# Antibody Fv variants against the ribonuclease 3 DRBM domain

The target was the DRBM domain of ribonuclease 3 from Borreliella afzelii.

Target sequence: DYKSLLQEYVQKKYKISPNYKLDKEIGPDHDKVFCVELYVGEKFISNGKGKSKKEAEMRAAEVALKAMED

Starting Fv, with heavy (HC) and light (LC) chains each numbered sequentially: VH: QVQLVQSGAEVKKPGASVKVSCKASGYTFTVRLINWMRQAPGQGLEWMGWINPSNGKTTYADKFQGRVTFTLDTSISTAYMELSRLRSDDTAVYYCARDLDPFSFQSPFDIWGQGTLVTVSS VL: DVVMTQSPLSLPVTLGQPASISCRSSQSLVDSNGINFLHWYLQKPGQSPQLLIYEASNRFSGVPDRFSGSGSGTDFTLKISRVEAEDVGVYYCMQSLQTPFTFGQGTKLEIK

Structure prediction before any mutation:
């Protein structure tokens, strides 16, 4: 679970939690795409998109965790 | 492989501007800050500021505020540093570097560009 | 601004002997979580700086274990247990606790 892994790392080192902010919703009501932004403290980290807020958040966390591998 | 490749050396007259590029490859460009430093000949390192490629936000060291501008072209994973109203004491090697820790504004730098010599002489 | 002071500024060392470089800051670099925002870089002749030690004591990936960092607060030390020819260059400490980030003046390590 990308969100759980990211929270574990960030909280262990920095004693804060990642924050996901809904940016916008795109498309018709029955086929919405949710766009979320991921922050750690005041730092903007990544975006994520999905058919639900939860999926969009998972995608944003995935981008952040992949950045750590580089 | 992760690398930052900078544009070539520049010779400028006092009063001119210079724009140095820093092209990133081998990693996700948007998730790590790009910092800019300079080093005058035979001298130490001086931090100039950073840009966050994820949202374009910048922080400049007070010494350079008003003369330096950091910009991006994310379509080609490139950061730019432009320094205006050049003086002879701006002669230095300019470096870009990325943050080690993508989640912090207090990170050291793990990858540095090769440096760009800017010479300002009349 | 946080002033970073290194000593010595020039450090001639015989191959195989230990070396020690001091870095002092004008204010504490440890935060409430116990993290020291003090880092060490080596700039070999003609090269860009490279990260050696981050957060006072962590060796960066690929850095030989003869390099170690220690200290907390305002006093920090970089040690090389046995100097090799490839260790020649200028060593810098840097603080990242607050902007502007600031570097020490550098310590030039030479073989002799």
């Amino acid at each position: 679970d990308y969100k759980s892994l990211l929270q574990e790392y960030v909280q262990k080192k920095y004693k804060i939690s990642p924050n996901y902010k809904l940016d916008k919703e795109i498309g018709p009501d029955h086929d919405k795409v949710f766009c979320v932004e991921l922050y750690v403290g005041e730092k903007f980290i990544s975006n994520g998109k999905g058919k639900s807020k939860k999926e969009a958040e998972m995608r944003a966390a995935e981008v952040a965790l992949k950045a750590m591998e580089d | 492989q992760v690398q930052l490749v900078q544009s070539g050396a520049e010779v400028k007259k006092p009063g001119a501007s210079v724009k140095v590029s820093c092209k990133a490859s081998g990693y996700t460009f948007t998730v790590r800050l790009i910092n800019w430093m300079r080093q005058a000949p035979g001298q130490g390192l001086e931090w100039m500021g950073w840009i966050n490629p994820s949202n374009g936000k910048t922080t400049y060291a007070d010494k350079f505020q008003g003369r330096v501008t950091f910009t991006l072209d994310t379509s080609i994973s490139t950061a730019y540093m432009e320094l205006s109203r050049l003086r002879s004491d701006d002669t230095a090697v300019y470096y870009c570097a990325r943050d080690l820790d993508p989640f912090s504004f207090q990170s050291p730098f793990d990858i540095w560009g090769q440096g760009t010599l800017v010479t300002v002489s009349s | 601004d946080v002033v970073m002071t290194q000593s010595p500024l020039s450090l001639p060392v015989t191959l195989g002997q230990p070396a020690s470089i001091s870095c002092r800051s004008s204010q504490s670099l440890v935060d409430s979580n116990g993290i020291n925002f003090l880092h060490w870089y080596l700039q070999k002749p003609g090269q860009s700086p490279q990260l050696l030690i981050y957060e006072a004591s962590n060796r960066f990936s690929g850095v030989p274990d003869r390099f170690s960092g220690s200290g907390s607060g305002t006093d920090f030390t970089l040690k090389i247990s046995r100097v090799e020819a490839e260790d020649v260059g200028v060593y810098y400490c840097m603080q990242s606790l607050q902007t502007p980030f600031t570097f020490g003046q550098g310590t030039k390590l030479e073989i002799k």

All structures and binding effects reported here were predicted by computation, and none was measured.

## Step 1: HC F103L + HC F105R

When HC F103L + HC F105R was introduced, predicted binding weakened sharply against the starting design, which served as the baseline. In CDR-H3, HC F103 had nestled among target L6, Y9, V40, I45, A64 and M68, while HC F105 lay against target E42 and K43. The variant could not be placed reliably. A poorer fit to that hydrophobic patch or a positive charge near target K43 may have contributed.

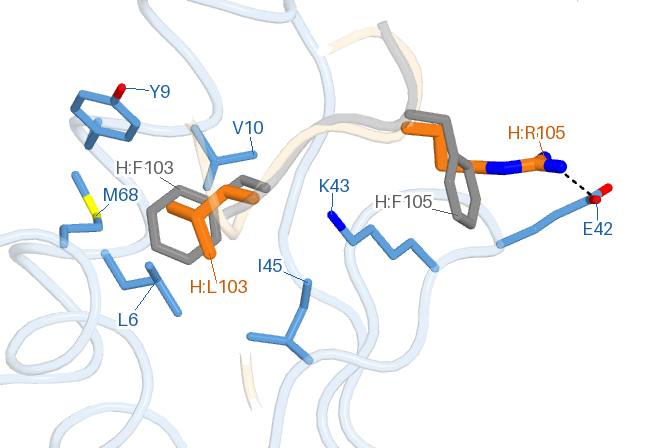
HC F103L + HC F105R near target L6, Y9, E42, K43 and I45, with old side chains gray, new ones orange and target residues blue. In every panel, a dashed line is a polar contact in that particular model; only those that persist from model to model count as bonds in the text.

## Step 2: LC N33Y + LC I35D

Introducing LC N33Y + LC I35D into CDR-L1 lowered predicted binding. Tyrosine kept the asparagine's contact with target K15 but lost its hydrogen bond to the backbone of target Y14. LC I35 had only grazed target K13 and Y14, and aspartate found no stable partner despite the nearby lysine. The salt bridge from LC E55 to target K13 also disappeared, as did HC S104's contact with target Y14, suggesting a disturbance beyond the edited loop.

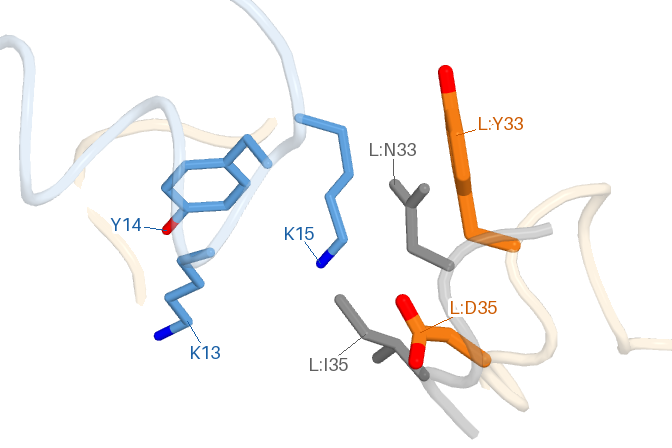
LC N33Y + LC I35D beside target K13, Y14 and K15.

## Step 3: HC S104Q + LC N33I

The model suggested that HC S104Q + LC N33I left affinity lower than before. In CDR-H3, glutamine preserved serine's contact with target Y14 and its backbone hydrogen bond to target K43. LC I33 rested against target Y14 and K15, but its hydrocarbon side chain could not reproduce asparagine's hydrogen bond. That loss may have mattered, even though HC D99 gained a salt bridge to target K43 and HC F103 reached target Y14.

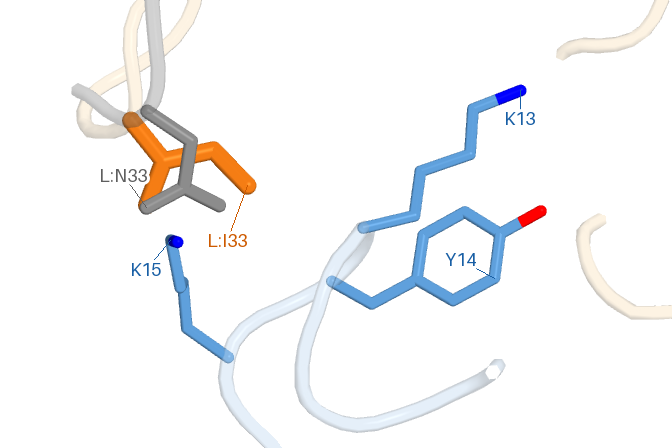
LC N33I with target K13, Y14 and K15.

## Step 4: HC S54F + HC D101G

With HC S54F + HC D101G in place, the Fv was expected to bind far worse. HC S54 in CDR-H2 had touched target F44 and hydrogen-bonded to its backbone. HC D101 in CDR-H3 had formed a salt bridge with target K13 and a hydrogen bond with target Y14. No dependable complex emerged. Glycine removed the carboxylate behind those bonds, and phenylalanine may have crowded the target strand, so either replacement could have been responsible.

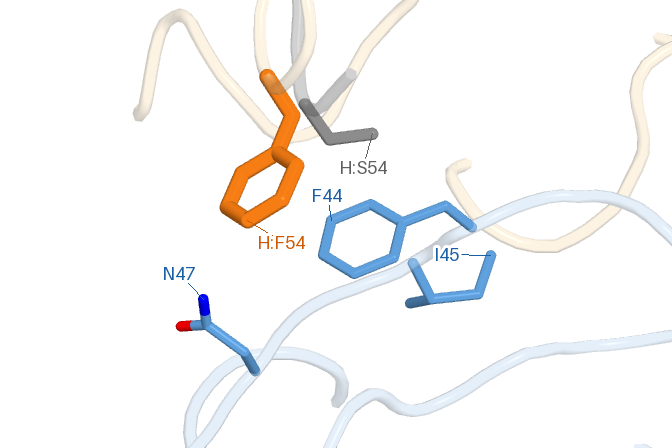
HC S54F near target F44, I45 and N47.

## Step 5: HC R32G + LC N33D

After HC R32G + LC N33D, computed affinity was much lower. HC R32 in CDR-H1 had hydrogen-bonded to the backbone of target A67 and D70, at the end of a helix, and LC N33 to that of target Y14. The variant's binding geometry was uncertain. Neither glycine nor charged aspartate offers a side-chain donor, so both attachments may have loosened together.

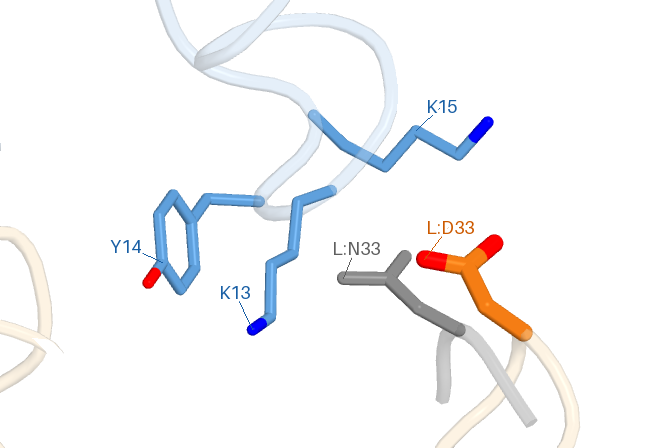
LC N33D alongside target K13, Y14 and K15.

## Step 6: HC R32G + HC F105Y

The HC R32G + HC F105Y variant was predicted to bind less tightly than the baseline. Glycine gave up arginine's hydrogen bonds and only brushed target K43. HC Y105 stayed against target K43 but no longer met E42. Elsewhere, LC N33 lost its hydrogen bond, while HC D99 paired with target K43. The drop was milder than in step 5, suggesting that alongside HC R32G this conservative aromatic replacement was better tolerated than LC N33D.

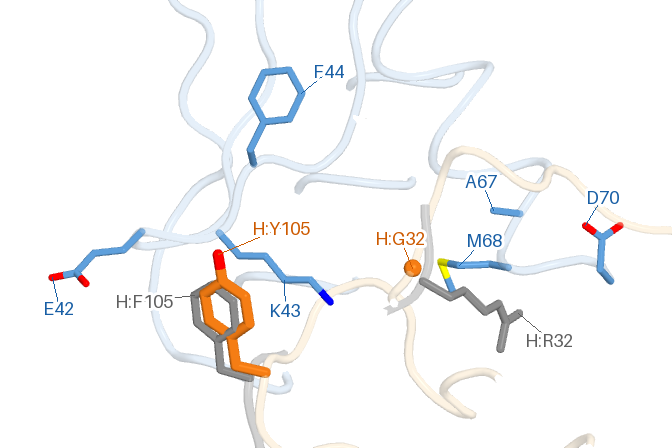
HC R32G + HC F105Y with target E42, K43, A67 and D70.

## Step 7: HC R32F + LC I35Q

When HC R32F + LC I35Q was introduced, modelled binding weakened. Phenylalanine leaned on target A67 without replacing arginine's hydrogen bonds. LC Q35 remained peripheral, just reaching target K13, and HC F103 added contact with target Y14. Together with the glycine variants, this suggested that the helix end, where backbone carbonyls tend to be exposed, suited a donor more than bulk, although no variant changed HC R32 alone.

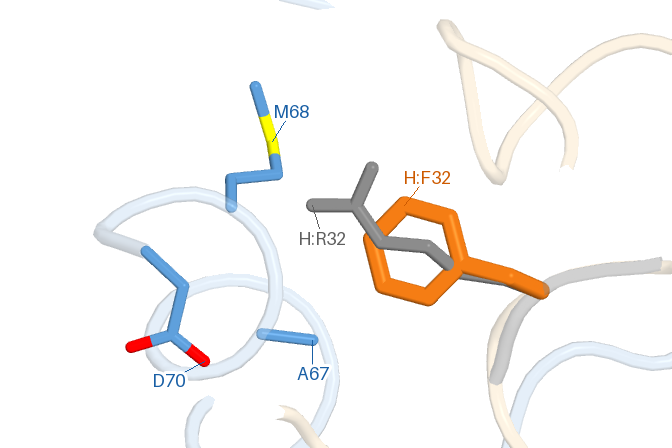
HC R32F next to target A67, M68 and D70.

## Step 8: HC S54W + HC S104L

Introducing HC S54W + HC S104L greatly lowered predicted binding. Both serines had sat at the interface, HC S54 against target F44 and HC S104 against target Y14 and K43. The prediction did not settle on a trustworthy arrangement for their larger replacements. As in step 4, an aromatic ring at HC position 54 may have lacked room, but the leucine's share was unknown.

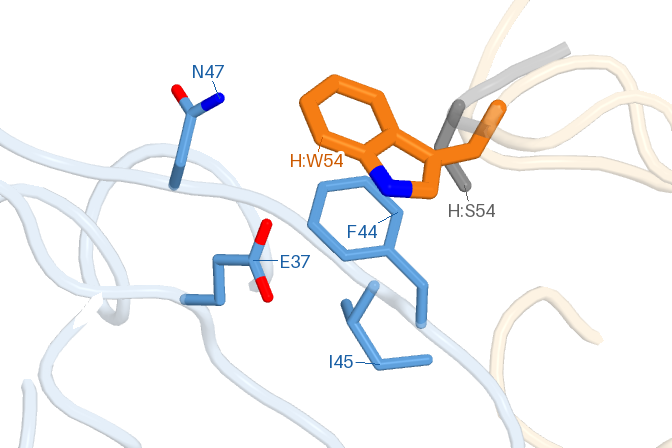
HC S54W near target E37, F44, I45 and N47.

## Step 9: HC G26A + HC V31L

The model suggested that HC G26A + HC V31L, both in CDR-H1, left affinity about where it was. Alanine lost glycine's faint contact with target D70. The longer leucine kept valine's contact with target A67 and extended along the helix to V63. The added hydrophobic contact brought no evident net benefit, and the starting design remained the baseline.

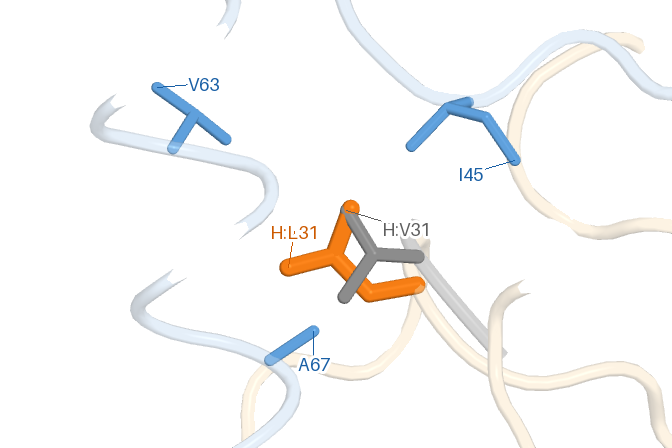
HC V31L with target I45, V63 and A67.

## Step 10: HC S104I + LC F37Y

With HC S104I + LC F37Y in place, the Fv was expected to bind better, and it became the baseline. Isoleucine retained the contact with target Y14 and the backbone hydrogen bond to target K43, and HC D99 gained a salt bridge to that lysine. LC position 37 in CDR-L1 made no lasting target contact with either ring. The contacts did not clearly explain the gain, since the same salt bridge had appeared in steps 3 and 6.

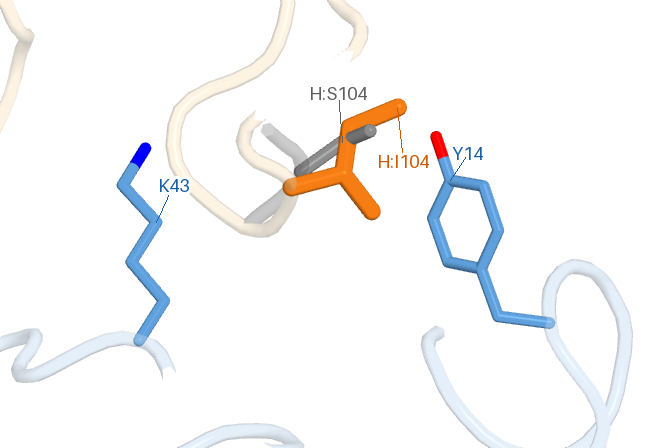
HC S104I beside target Y14 and K43.

## Step 11: HC P102W + HC F103I

After HC P102W + HC F103I, computed affinity was far below the new baseline. HC P102 had rested on target A67 and made a backbone hydrogen bond to target K43, while HC F103 occupied the hydrophobic patch, now including target V10. No reliable placement was found. Exchanging a compact, rigid proline for tryptophan may have reshaped CDR-H3 just as its neighbor lost its ring.

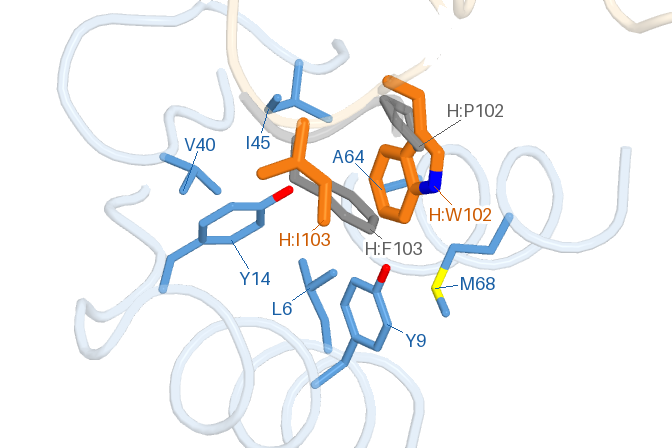
HC P102W + HC F103I among target L6, Y9, V40, I45, A64 and M68.

## Step 12: HC F103Y + HC I104P

The HC F103Y + HC I104P variant was predicted to bind much less tightly than the baseline. Its contacts could not be assigned with confidence. Tyrosine would have brought a hydroxyl into largely nonpolar surroundings. Proline restricts the backbone and lacks an amide hydrogen, so it may have disrupted the bond from HC position 104 to target K43.

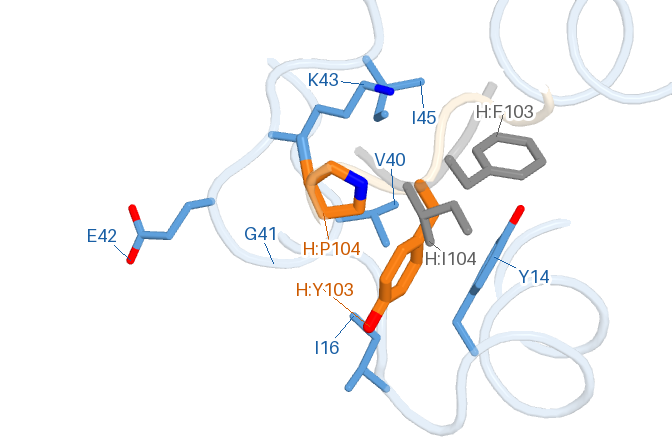
HC F103Y + HC I104P with target Y14, V40, E42, K43 and I45.

## Step 13: HC S54G + HC I104S

When HC S54G + HC I104S was introduced, predicted binding improved, and both replacements were carried forward with LC F37Y. Glycine gave up the hydrogen bond to target F44 and only skimmed that residue, while the restored HC S104 made the same contacts as isoleucine. LC I35 settled against target K13, although HC P102 left target A67 and LC N33 lost its hydrogen bond. Neither lost hydrogen bond was therefore indispensable. Glycine may have let CDR-H2 relax, but the contacts gave no clear explanation.

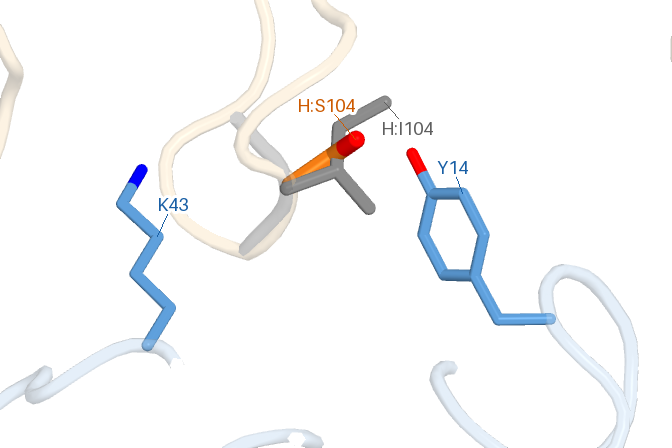
HC I104S near target Y14 and K43.

## Step 14: HC D99A + LC D31H

Introducing HC D99A + LC D31H raised predicted binding, and this variant became the baseline. Alanine removed the CDR-H3 salt bridge to target K43, and LC position 31 in CDR-L1 had no stable target contact before or after. HC P102 gained contact with target M68, while HC S104 lost its backbone hydrogen bond. These changes did not account for the result. Shedding two carboxylates might have reduced the cost of displacing water or altered the loops.

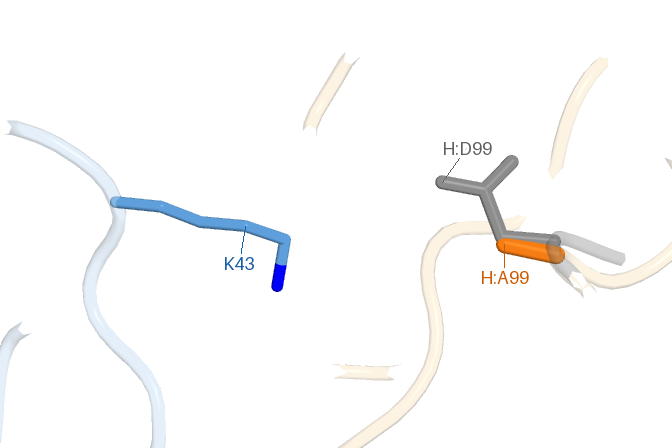
HC D99A beside target K43.

## Step 15: HC F103T + HC F105E

The model suggested that HC F103T + HC F105E left affinity roughly unchanged, and the baseline was kept. Threonine reached only target V10 and V40 within the hydrophobic patch. Glutamate touched target K43 but not the like-charged E42. New contacts may have compensated: HC V31 made a backbone hydrogen bond to target K43, HC D101 met target Y9, and HC P102 returned to target A67. The earlier large losses thus did not establish that HC F103 was irreplaceable.

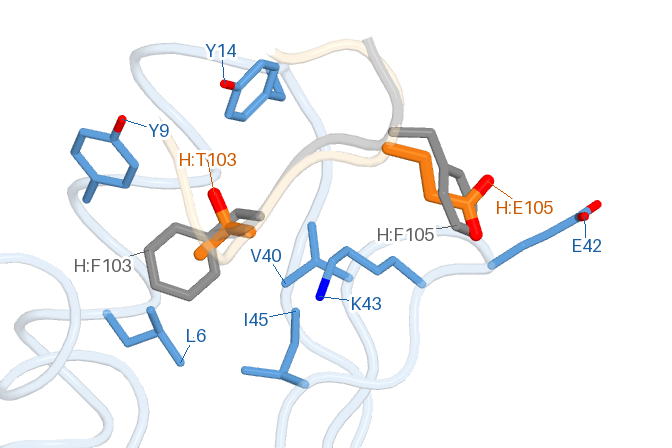
HC F103T + HC F105E with target L6, Y9, V40, E42, K43 and I45.

## Step 16: HC T30L + HC G54L

With HC T30L + HC G54L in place, the Fv was expected to bind worse, and neither replacement was kept. In CDR-H1, HC L30 lost threonine's marginal contact with target I45. HC L54 lay along target F44, I45 and S46, covering more of the strand than glycine had. That extra contact may have come with strain, consistent with the other bulky replacements at this position.

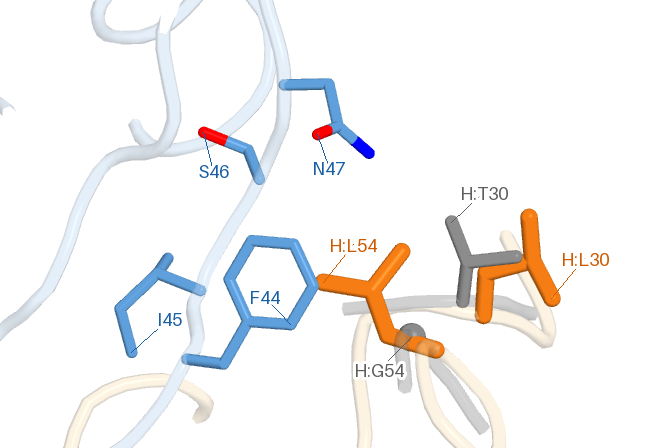
HC T30L + HC G54L near target F44, I45, S46 and N47.

## The resulting design

The best design came from step 14 and carried HC S54G + HC D99A + LC D31H + LC F37Y. It was predicted to bind far better than the start, with a confidently modelled interface.

Final sequence: VH: QVQLVQSGAEVKKPGASVKVSCKASGYTFTVRLINWMRQAPGQGLEWMGWINPGNGKTTYADKFQGRVTFTLDTSISTAYMELSRLRSDDTAVYYCARALDPFSFQSPFDIWGQGTLVTVSS VL: DVVMTQSPLSLPVTLGQPASISCRSSQSLVHSNGINYLHWYLQKPGQSPQLLIYEASNRFSGVPDRFSGSGSGTDFTLKISRVEAEDVGVYYCMQSLQTPFTFGQGTKLEIK

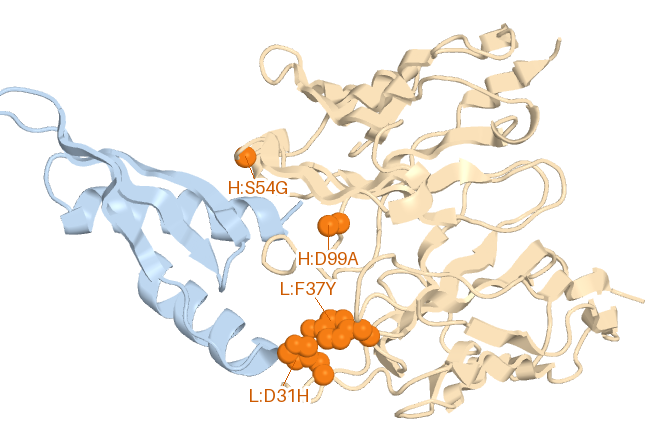
The whole final complex, with the target pale blue, the binder pale orange and side chains that differ from the start as orange spheres.

## What the predictions favor against this target

The favored interface centered on CDR-H3. HC F103 covered the hydrophobic patch of target L6, Y9, V10, V40, I45, A64 and M68, with HC P102 against target K43 and M68 and HC F105 against target E42 and K43. Threonine at HC 103 with glutamate at HC 105 was a comparable alternative in the final background. Carboxylates at HC D101 and LC E55 paired with target K13, and HC D101 also hydrogen-bonded to target Y9 and Y14.

Around that center, the predictions favored arginine at HC 32 for the target backbone near A67, and asparagine at LC 33 with isoleucine at LC 35 beside target K13 to K15. At target F44, HC N52 supplied a hydrogen bond to the backbone and HC 54 was best kept small.

The predictions argued against bulk at HC 54, loss of the donor at HC 32, and backbone-altering replacements such as HC D101G, HC P102W and HC I104P. They also gave no reason to pursue contacts for their own sake, since the best design did without the HC D99 salt bridge. Every step combined two replacements, so these single-position preferences remain inferences.